A phenylalanine sits in a loop at the edge of a small sheet, its ring flanked by a glutamate on one side and a cysteine on the other. It belongs to the target, the S1 motif domain of ribonuclease R from Chlamydia pneumoniae, and the binder facing it is a nanobody of 121 residues.

The target sequence is: NKFLQEQPKTTYHAYIITANHEGLSFVVTEFCHEGFIAAAELPKEYSLKKNALPESIPDKMKPGASIKVTIDSVNLLTQKIVWSIA

The starting nanobody is: QVQLQESGGGLVQAGGSLRLSCAASGTTVSIKNVGWYRQAPGKEREFVAAIYVNYPPVYADSVKGRFTISRDNAKNTVYLQMNSLKPEDTAVYYCAVLQRGIYDPLGKLYWGQGTQVTVSS

Structure prediction before any mutation:
Amino acid sequence: NKFLQEQPKTTYHAYIITANHEGLSFVVTEFCHEGFIAAAELPKEYSLKKNALPESIPDKMKPGASIKVTIDSVNLLTQKIVWSIA
Amino acid sequence: QVQLQESGGGLVQAGGSLRLSCAASGTTVSIKNVGWYRQAPGKEREFVAAIYVNYPPVYADSVKGRFTISRDNAKNTVYLQMNSLKPEDTAVYYCAVLQRGIYDPLGKLYWGQGTQVTVSS
Repeated sequence: NKFLQEQPKTTYHAYIITANHEGLSFVVTEFCHEGFIAAAELPKEYSLKKNALPESIPDKMKPGASIKVTIDSVNLLTQKIVWSIA
Repeated sequence: QVQLQESGGGLVQAGGSLRLSCAASGTTVSIKNVGWYRQAPGKEREFVAAIYVNYPPVYADSVKGRFTISRDNAKNTVYLQMNSLKPEDTAVYYCAVLQRGIYDPLGKLYWGQGTQVTVSS
């Protein structure tokens, strides 16, 4: 896919909005972006089972928890930023 | 291109309150993602609070429970209500808005000129 534009590796600060079996939604504070990382792209310690109860979610993944993310690339066709956990 | 004007800064005693405003002009669309940042002398600019279209506001840990971000879409203005102010809140406060264009998903932050907040003990 030649529409992916590689980005310099820079770490950004983010806060988690939602974590579930589909992935991790967050907001980035340095320039007000919203982001999402699909479960398949997350490190295993960020994986949640489909039937995980809300109270079983680790504190590091609860809404408001801090994470660090990097921009891997920008997809110019879909207009999406590709994020990963730093 | 968007232009931002902060107002509401000043000198206040510890425990006091201030309300900052960030008015946007130079755009025909409502501002969407807006952040407040601050910089004290000799320190890096740090995040304070942000307001988003589809998510709850987010606050830095140092200001949670004391600061409230809000918006008035009719005036294209974002506010930062600062209560229970402490001397360590002393800084120049900046608002910034994310503007994205067609085929520019990263976009660019546009910054205001800043407003000084000084909290005396």

All structures and binding outcomes here are computational estimates, and none has been measured. Residues are numbered sequentially along each chain, without an antibody numbering scheme. Every mutation is in the nanobody, and each variant is built on and compared with the reference, the best design so far.

At the start, the nanobody's CDR1 hydrogen-bonds to target Cys32 and Glu34, while CDR2 lies over target Tyr15, Ile17 and Val27. Framework residues Tyr37 and Phe47 meet target Thr29. CDR3 reaches from that phenylalanine, target Phe31, across to target Val74, Gln79 and Ile81.

What does P105D do in CDR3, where the proline rests against target Val74 and Gln79? The variant scores far below the reference, and no reliable binding arrangement emerges. Aspartate brings a charge next to a valine and removes the ring that restrains the backbone, and either change could be responsible.

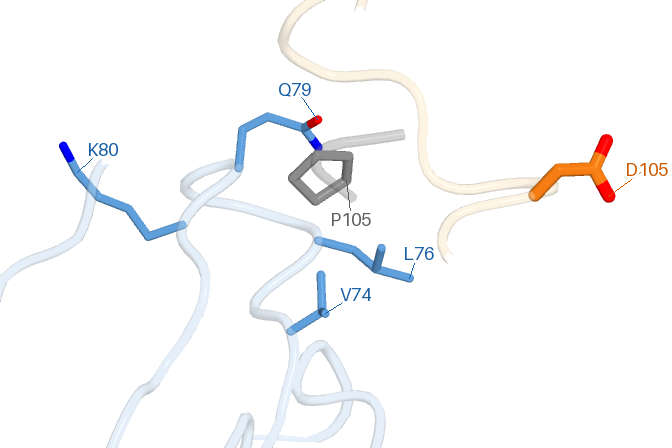
P105D is overlaid on the earlier pose near target Val74, Leu76 and Gln79, with the old side chain gray, the new one orange and target residues blue. Each close-up shows one of several predicted models, with close polar atoms joined by dashes; the description keeps to bonds found in a majority of the models.

How does L109W fare, replacing the CDR3 leucine that leans on target Phe31? It is predicted to be very harmful, leaving the placement of the nanobody uncertain. Aromatic rings often pair well, but tryptophan may simply be too bulky for this spot.

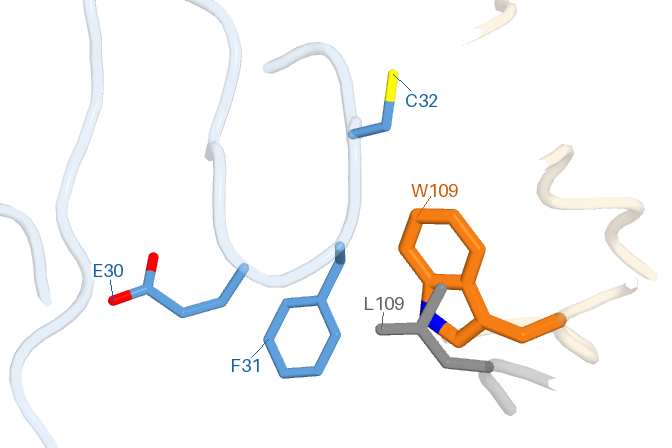
L109W is shown with target Glu30, Phe31 and Cys32.

What happens when I102H and P105L arrive together, given that Ile102 only grazes target Gln79 and Pro105 contacts target Val74 and Gln79? The modelled interaction gets much weaker, with no dependable pose. Leucine keeps position 105 nonpolar, so the loss of proline's shape is a possible cause, but the histidine cannot be cleared.

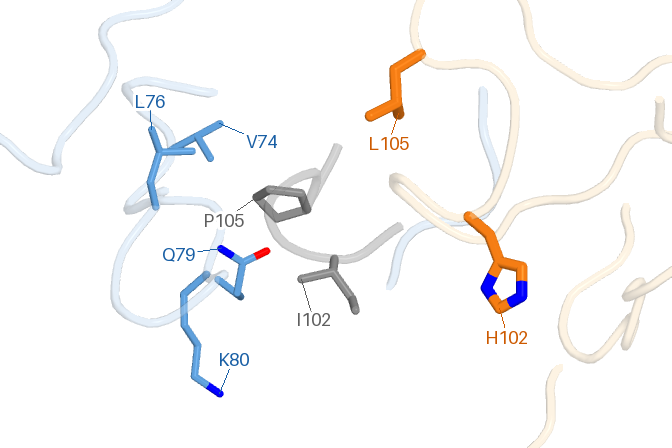
I102H and P105L are overlaid on the earlier pose near target Val74, Leu76 and Gln79.

What about Y103N, at a CDR3 tyrosine whose backbone hydrogen-bonds to target Gln79? The predicted effect is negative. Asn103 hardly reaches Gln79, the backbone of binder Ile102 takes over the bond, and binder Pro105 gains target Leu76. The loop appears to adjust, but these contacts do not clearly explain the decline.

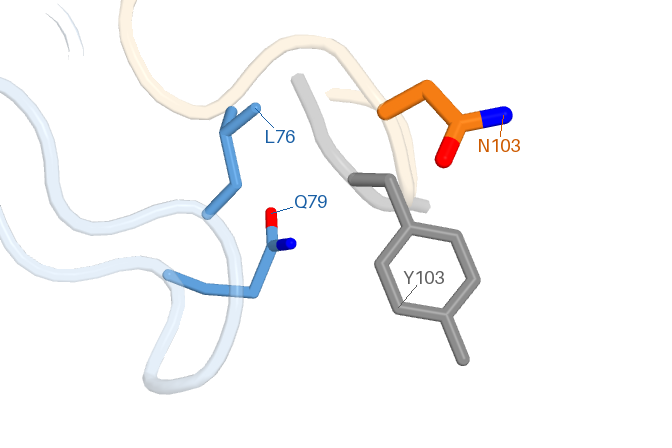
Y103N is shown with target Leu76 and Gln79.

Leu106 of CDR3 sits against target Val74 and Ile81, and its backbone bonds to target His33. What follows from L106Q together with I102Y, at the isoleucine that skims target Gln79? The pair is expected to hurt badly, and the prediction settles on no convincing complex. A polar amide is plausibly a poor match for valine and isoleucine, though the tyrosine may contribute.

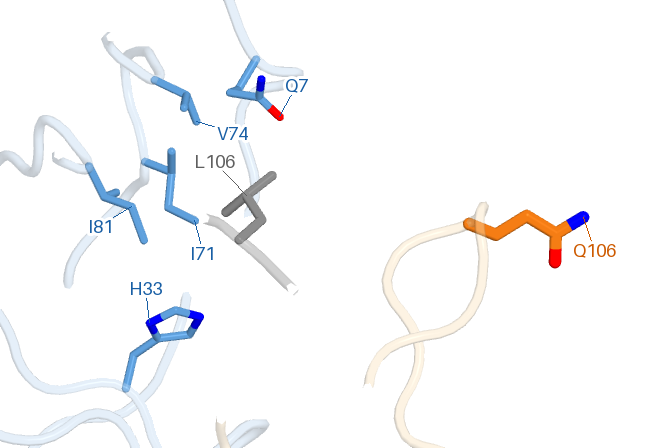
L106Q is overlaid on the earlier pose near target His33, Val74 and Ile81.

In CDR3, Arg100 lies against target His33 and forms a salt bridge with target Glu34, while Tyr59 in CDR2 brushes target Tyr15. How does Y59S with R100Y compare? This variant falls far below the reference and has no trustworthy pose. Tyrosine cannot replace arginine's positive charge, which makes the salt bridge a suspect, although the mutations are not separated here.

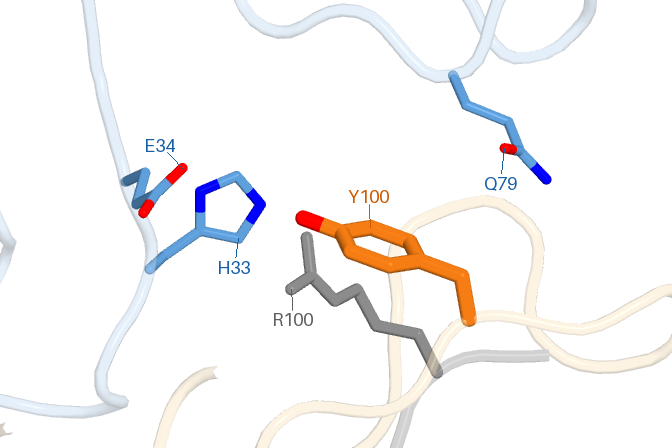
R100Y is shown with target His33, Glu34 and Gln79.

What comes of V58R and L106A, when Val58 in CDR2 touches target Tyr15 and Val27, and Leu106 touches target His33, Val74 and Ile81? The predicted effect is strongly negative, and the binding geometry is unresolved. One mutation puts a long, charged chain on a largely nonpolar surface, and the other cuts a nonpolar contact short. Either could be costly.

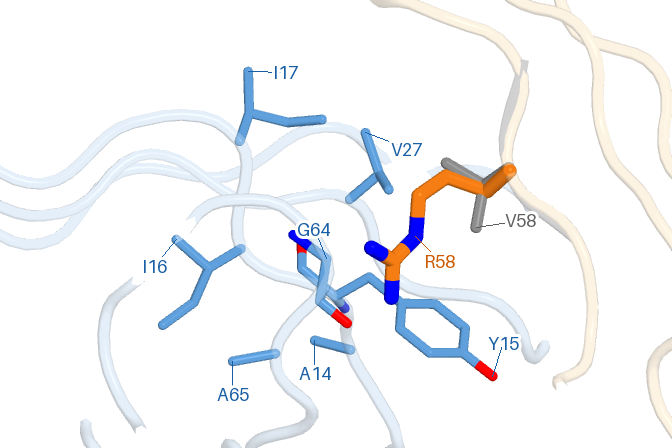
V58R is overlaid on the earlier pose near target Tyr15, Ile17 and Val27.

How do Y103F and P105Y do, replacing the tyrosine whose backbone bonds to target Gln79 and the proline beside target Val74 and Gln79? Together they are predicted to be very harmful, again without a credible pose. Y103F removes only a hydroxyl, so exchanging proline for a large aromatic seems the likelier cause, though this is unproven.

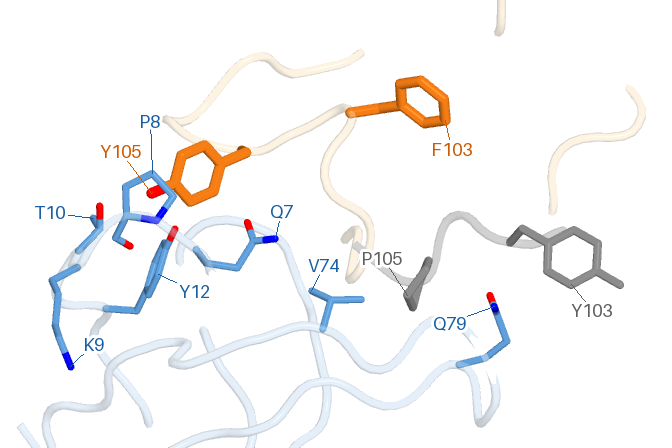
Y103F and P105Y are overlaid on the earlier pose near target Tyr12, Val74 and Gln79.

Asn33 in CDR1 hydrogen-bonds to target Glu34 and the backbone of target Cys32, while Asp104 in CDR3 has only a glancing contact with target Gln79. What is the effect of N33D with D104G? The modelled interaction weakens sharply, and no position for the nanobody can be trusted. Aspartate loses asparagine's hydrogen-bond donor and may repel Glu34, while glycine may loosen CDR3.

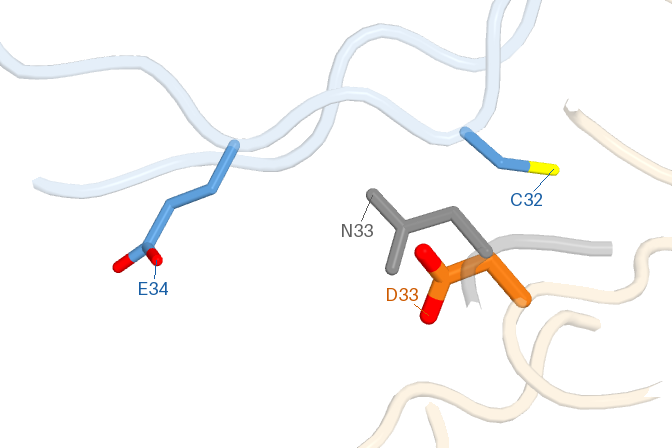
N33D is shown with target Cys32 and Glu34.

What does Y52L do in CDR2, where the tyrosine spans target Val27, Cys32 and Glu34? It scores above the reference and is carried forward as the new one. Leu52 keeps only Val27, but binder Leu106 gains target Phe31, Pro105 gains target Leu76, and framework Lys64 bonds to the backbone of target Pro63. In exchange, binder Leu98 leaves target Cys32, and Leu106 gives up target His33 and Val74. The smaller side chain may let the whole nanobody seat itself more comfortably.

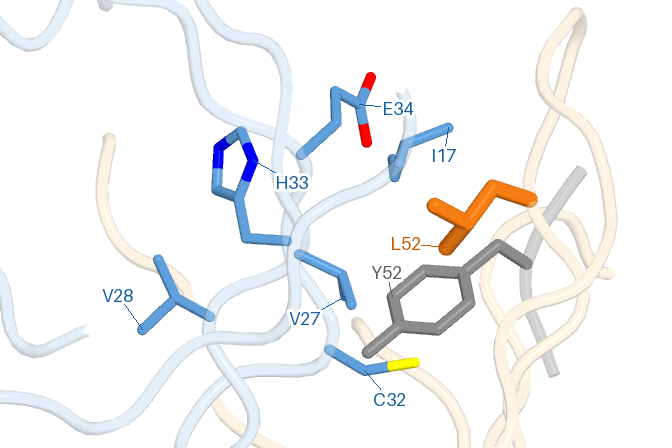
Y52L is shown with target Val27, Cys32 and Glu34.

With Leu52 in place, how does L109V change things at the leucine touching target Phe31? It is expected to hurt a great deal. Valine scarcely reaches the ring, binder Leu106 also loses it, and the bond from binder Lys64 to target Pro63 disappears. Taken with the tryptophan result, this suggests that position 109 needs about the length and bulk of leucine.

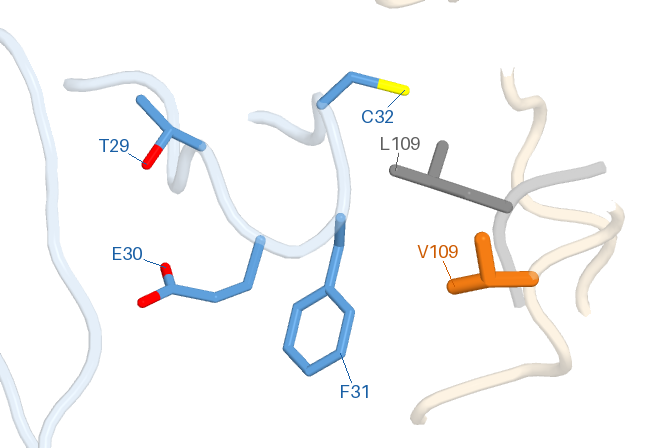
L109V is shown with target Glu30, Phe31 and Cys32.

Binder Pro105 now contacts target Val74, Leu76 and Gln79, and Leu106 nestles among target Phe31, Ile71 and Ile81. Where do P105G and L106D lead? They put the variant far below the reference, with no well-defined complex. Glycine removes both contact surface and rigidity, and aspartate places a charge among hydrophobic side chains, so both are plausible causes.

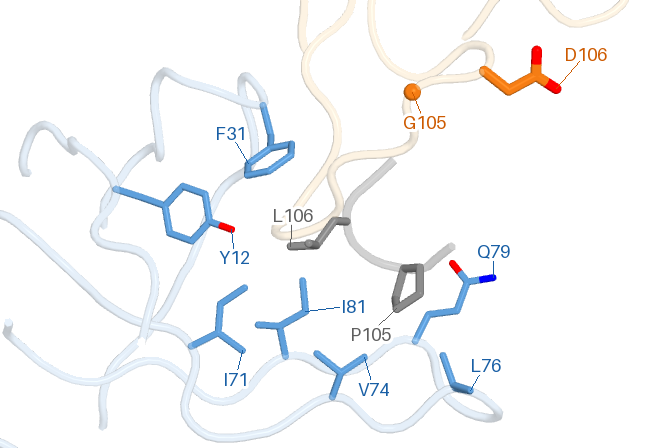
P105G and L106D are overlaid on the earlier pose near target Phe31, Ile71, Val74 and Ile81.

What does Y103S do, now that the tyrosine only skims target Leu76? It is predicted to be harmless, scoring about level with the reference, which stays unchanged. Serine makes the same faint contact. The ring seems dispensable in this background, so the earlier decline with asparagine may reflect that particular residue or the earlier pose.

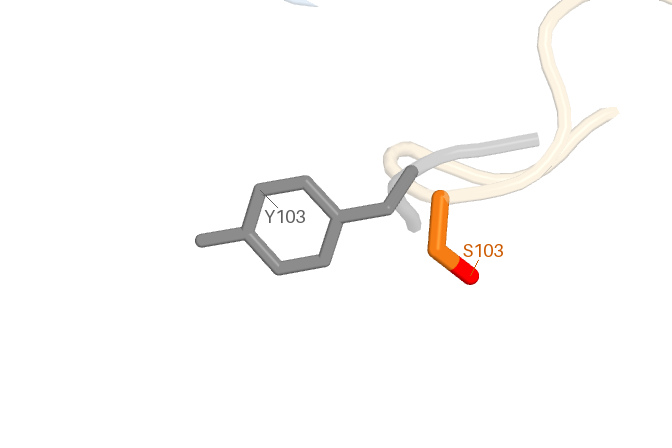
Y103S is shown with no target residue close enough to draw.

How does Y55H combine with L106Y, when Tyr55 in CDR2 lies on target Ile17 and Glu34, and Leu106 meets target Phe31, Ile71 and Ile81? The modelled interaction gets weaker. Both new residues keep those partners, Tyr106 adds a hydrogen bond to target Gln7, and the backbone of binder Gly101 bonds to target Gln79. The contacts do not explain this result, a reminder that extra hydrogen bonds need not improve a design.

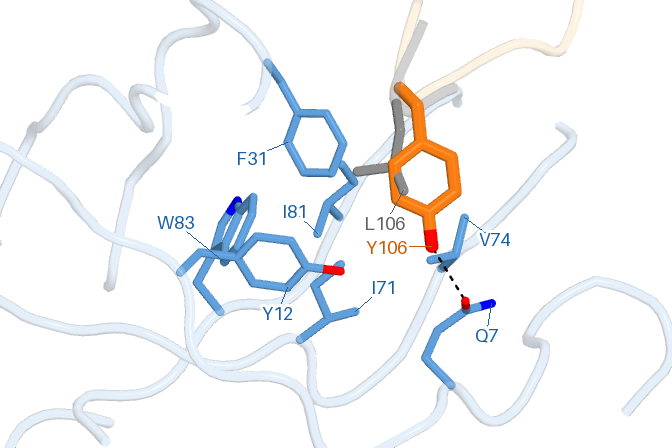
L106Y is shown with target Gln7, Phe31, Ile71 and Ile81.

What if L106I and L109G replace both leucines that touch target Phe31, the first of which also reaches target Ile71 and Ile81? The predicted effect is heavily negative. Neither new residue holds a lasting contact, and the nanobody shifts. Binder Tyr37 trades its bond to target Thr29 for contacts with target Val28 and Phe31, while binder Asn33 loses its bond to target Cys32 and Leu52 leaves target Val27. The leucines probably help fix the pose, though isoleucine's share of the damage is unknown.

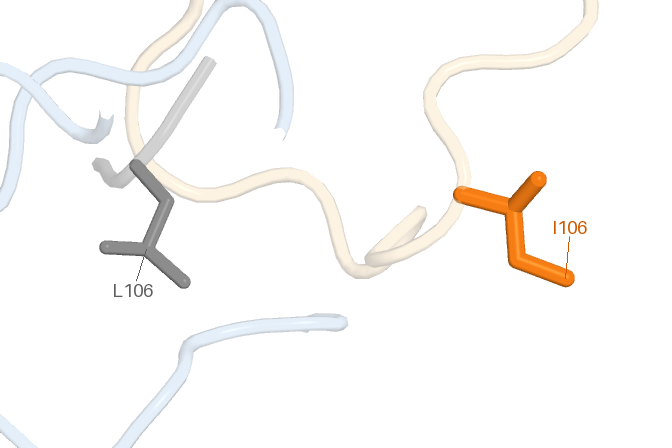
L106I is shown with the old binder laid onto the new pose and no target residue near enough to draw.

Val34 in CDR1 lightly brushes target Cys32, and Gly101 in CDR3 does the same with target Gln79. What do V34T and G101S bring? The pair is predicted to be helpful, and this variant becomes the reference. Both contacts remain faint, but binder Leu52 gains target Glu34 and Leu109 gains target Glu30. The benefit may be indirect, through the shape of the loops, and neither mutation can be credited alone.

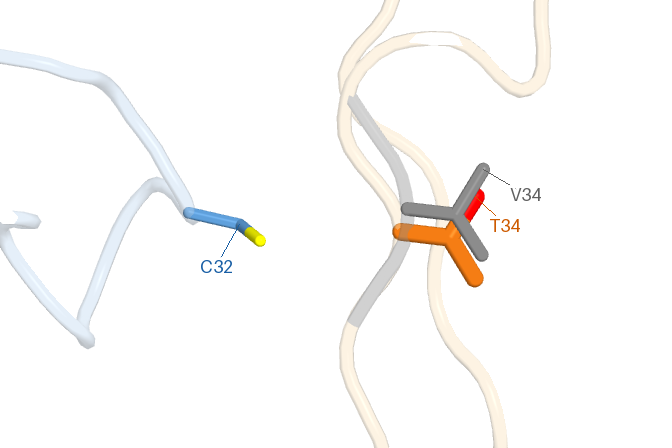
V34T is shown with target Cys32.

How does L106Y behave on its own, with the leucine now surrounded by target Phe31, Ile71, Ile81 and Trp83? It scores far below the reference. Tyrosine touches target Ile71, Val74 and Ile81 but misses Phe31 and Trp83. Binder Leu52, Pro105 and Leu109 also lose target Glu34, Val74 and Glu30, respectively. The long, rigid ring seems to fit less well than leucine, which may also account for the decline when it accompanied Y55H.

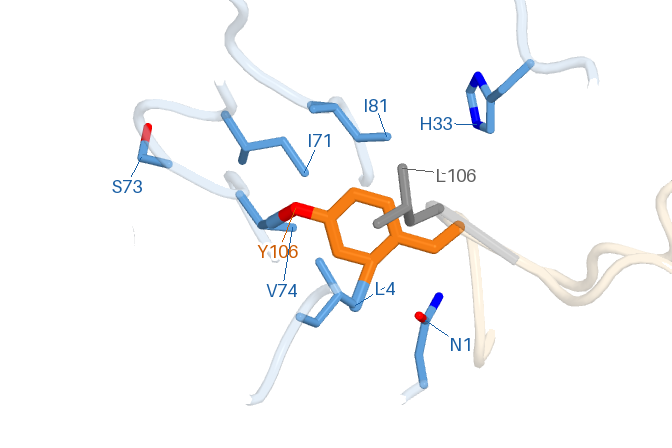
L106Y is shown with target His33, Ile71, Val74 and Ile81.

What does R100Y do alone, where the arginine lies along target His33, hydrogen-bonds to it and pairs with target Glu34? It is expected to hurt. Tyrosine still rests on His33, but the hydrogen bond and salt bridge are gone, and binder Leu52 loses Glu34 as well. Arginine's charge and donor groups therefore appear to add something that a ring cannot.

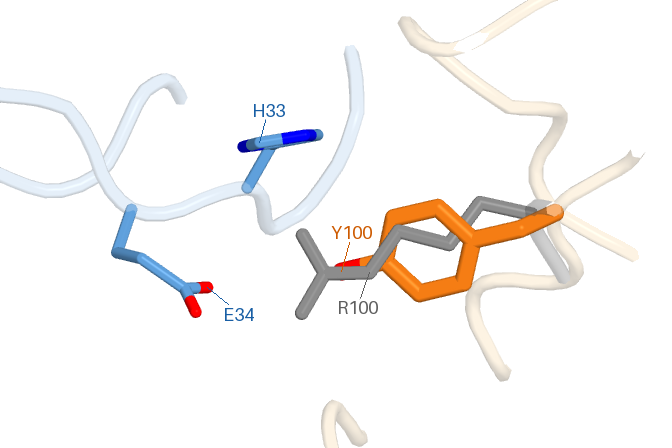
R100Y is shown with target His33 and Glu34.

The best design overall carries Y52L, V34T and G101S. It scores far above the starting nanobody, and its interface is predicted with moderate confidence.

Its sequence is: QVQLQESGGGLVQAGGSLRLSCAASGTTVSIKNTGWYRQAPGKEREFVAAILVNYPPVYADSVKGRFTISRDNAKNTVYLQMNSLKPEDTAVYYCAVLQRSIYDPLGKLYWGQGTQVTVSS

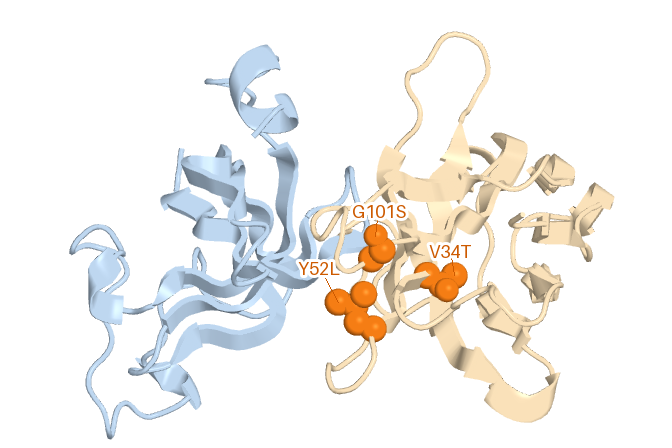
The final complex shows the target in pale blue, the binder in pale orange and the side chains that differ from the start as orange spheres.

For this target, the predictions favor nonpolar side chains of the right size in CDR3. Binder Leu106 fits among target Phe31, Ile71, Ile81 and Trp83, Leu109 covers target Glu30 and Phe31, and Pro105 lies against target Val74, Leu76 and Gln79. Every variant that altered one of these positions scores lower, though many carried a second mutation. The clearest things to avoid are aspartate at 105, tyrosine at 106, and tryptophan or valine at 109.

Around target Cys32, His33 and Glu34, the predictions favor hydrogen-bond donors and a positive charge, supplied by binder Asn33 and Arg100. The evidence is direct for the arginine and only suggestive for the asparagine. Over target Tyr15, Ile17 and Val27, they favor leucine rather than tyrosine at binder position 52, alongside the retained Tyr55 and Val58. The room for change appears to lie at the margins, where serine at 103 is tolerated and Thr34 with Ser101 is predicted to help.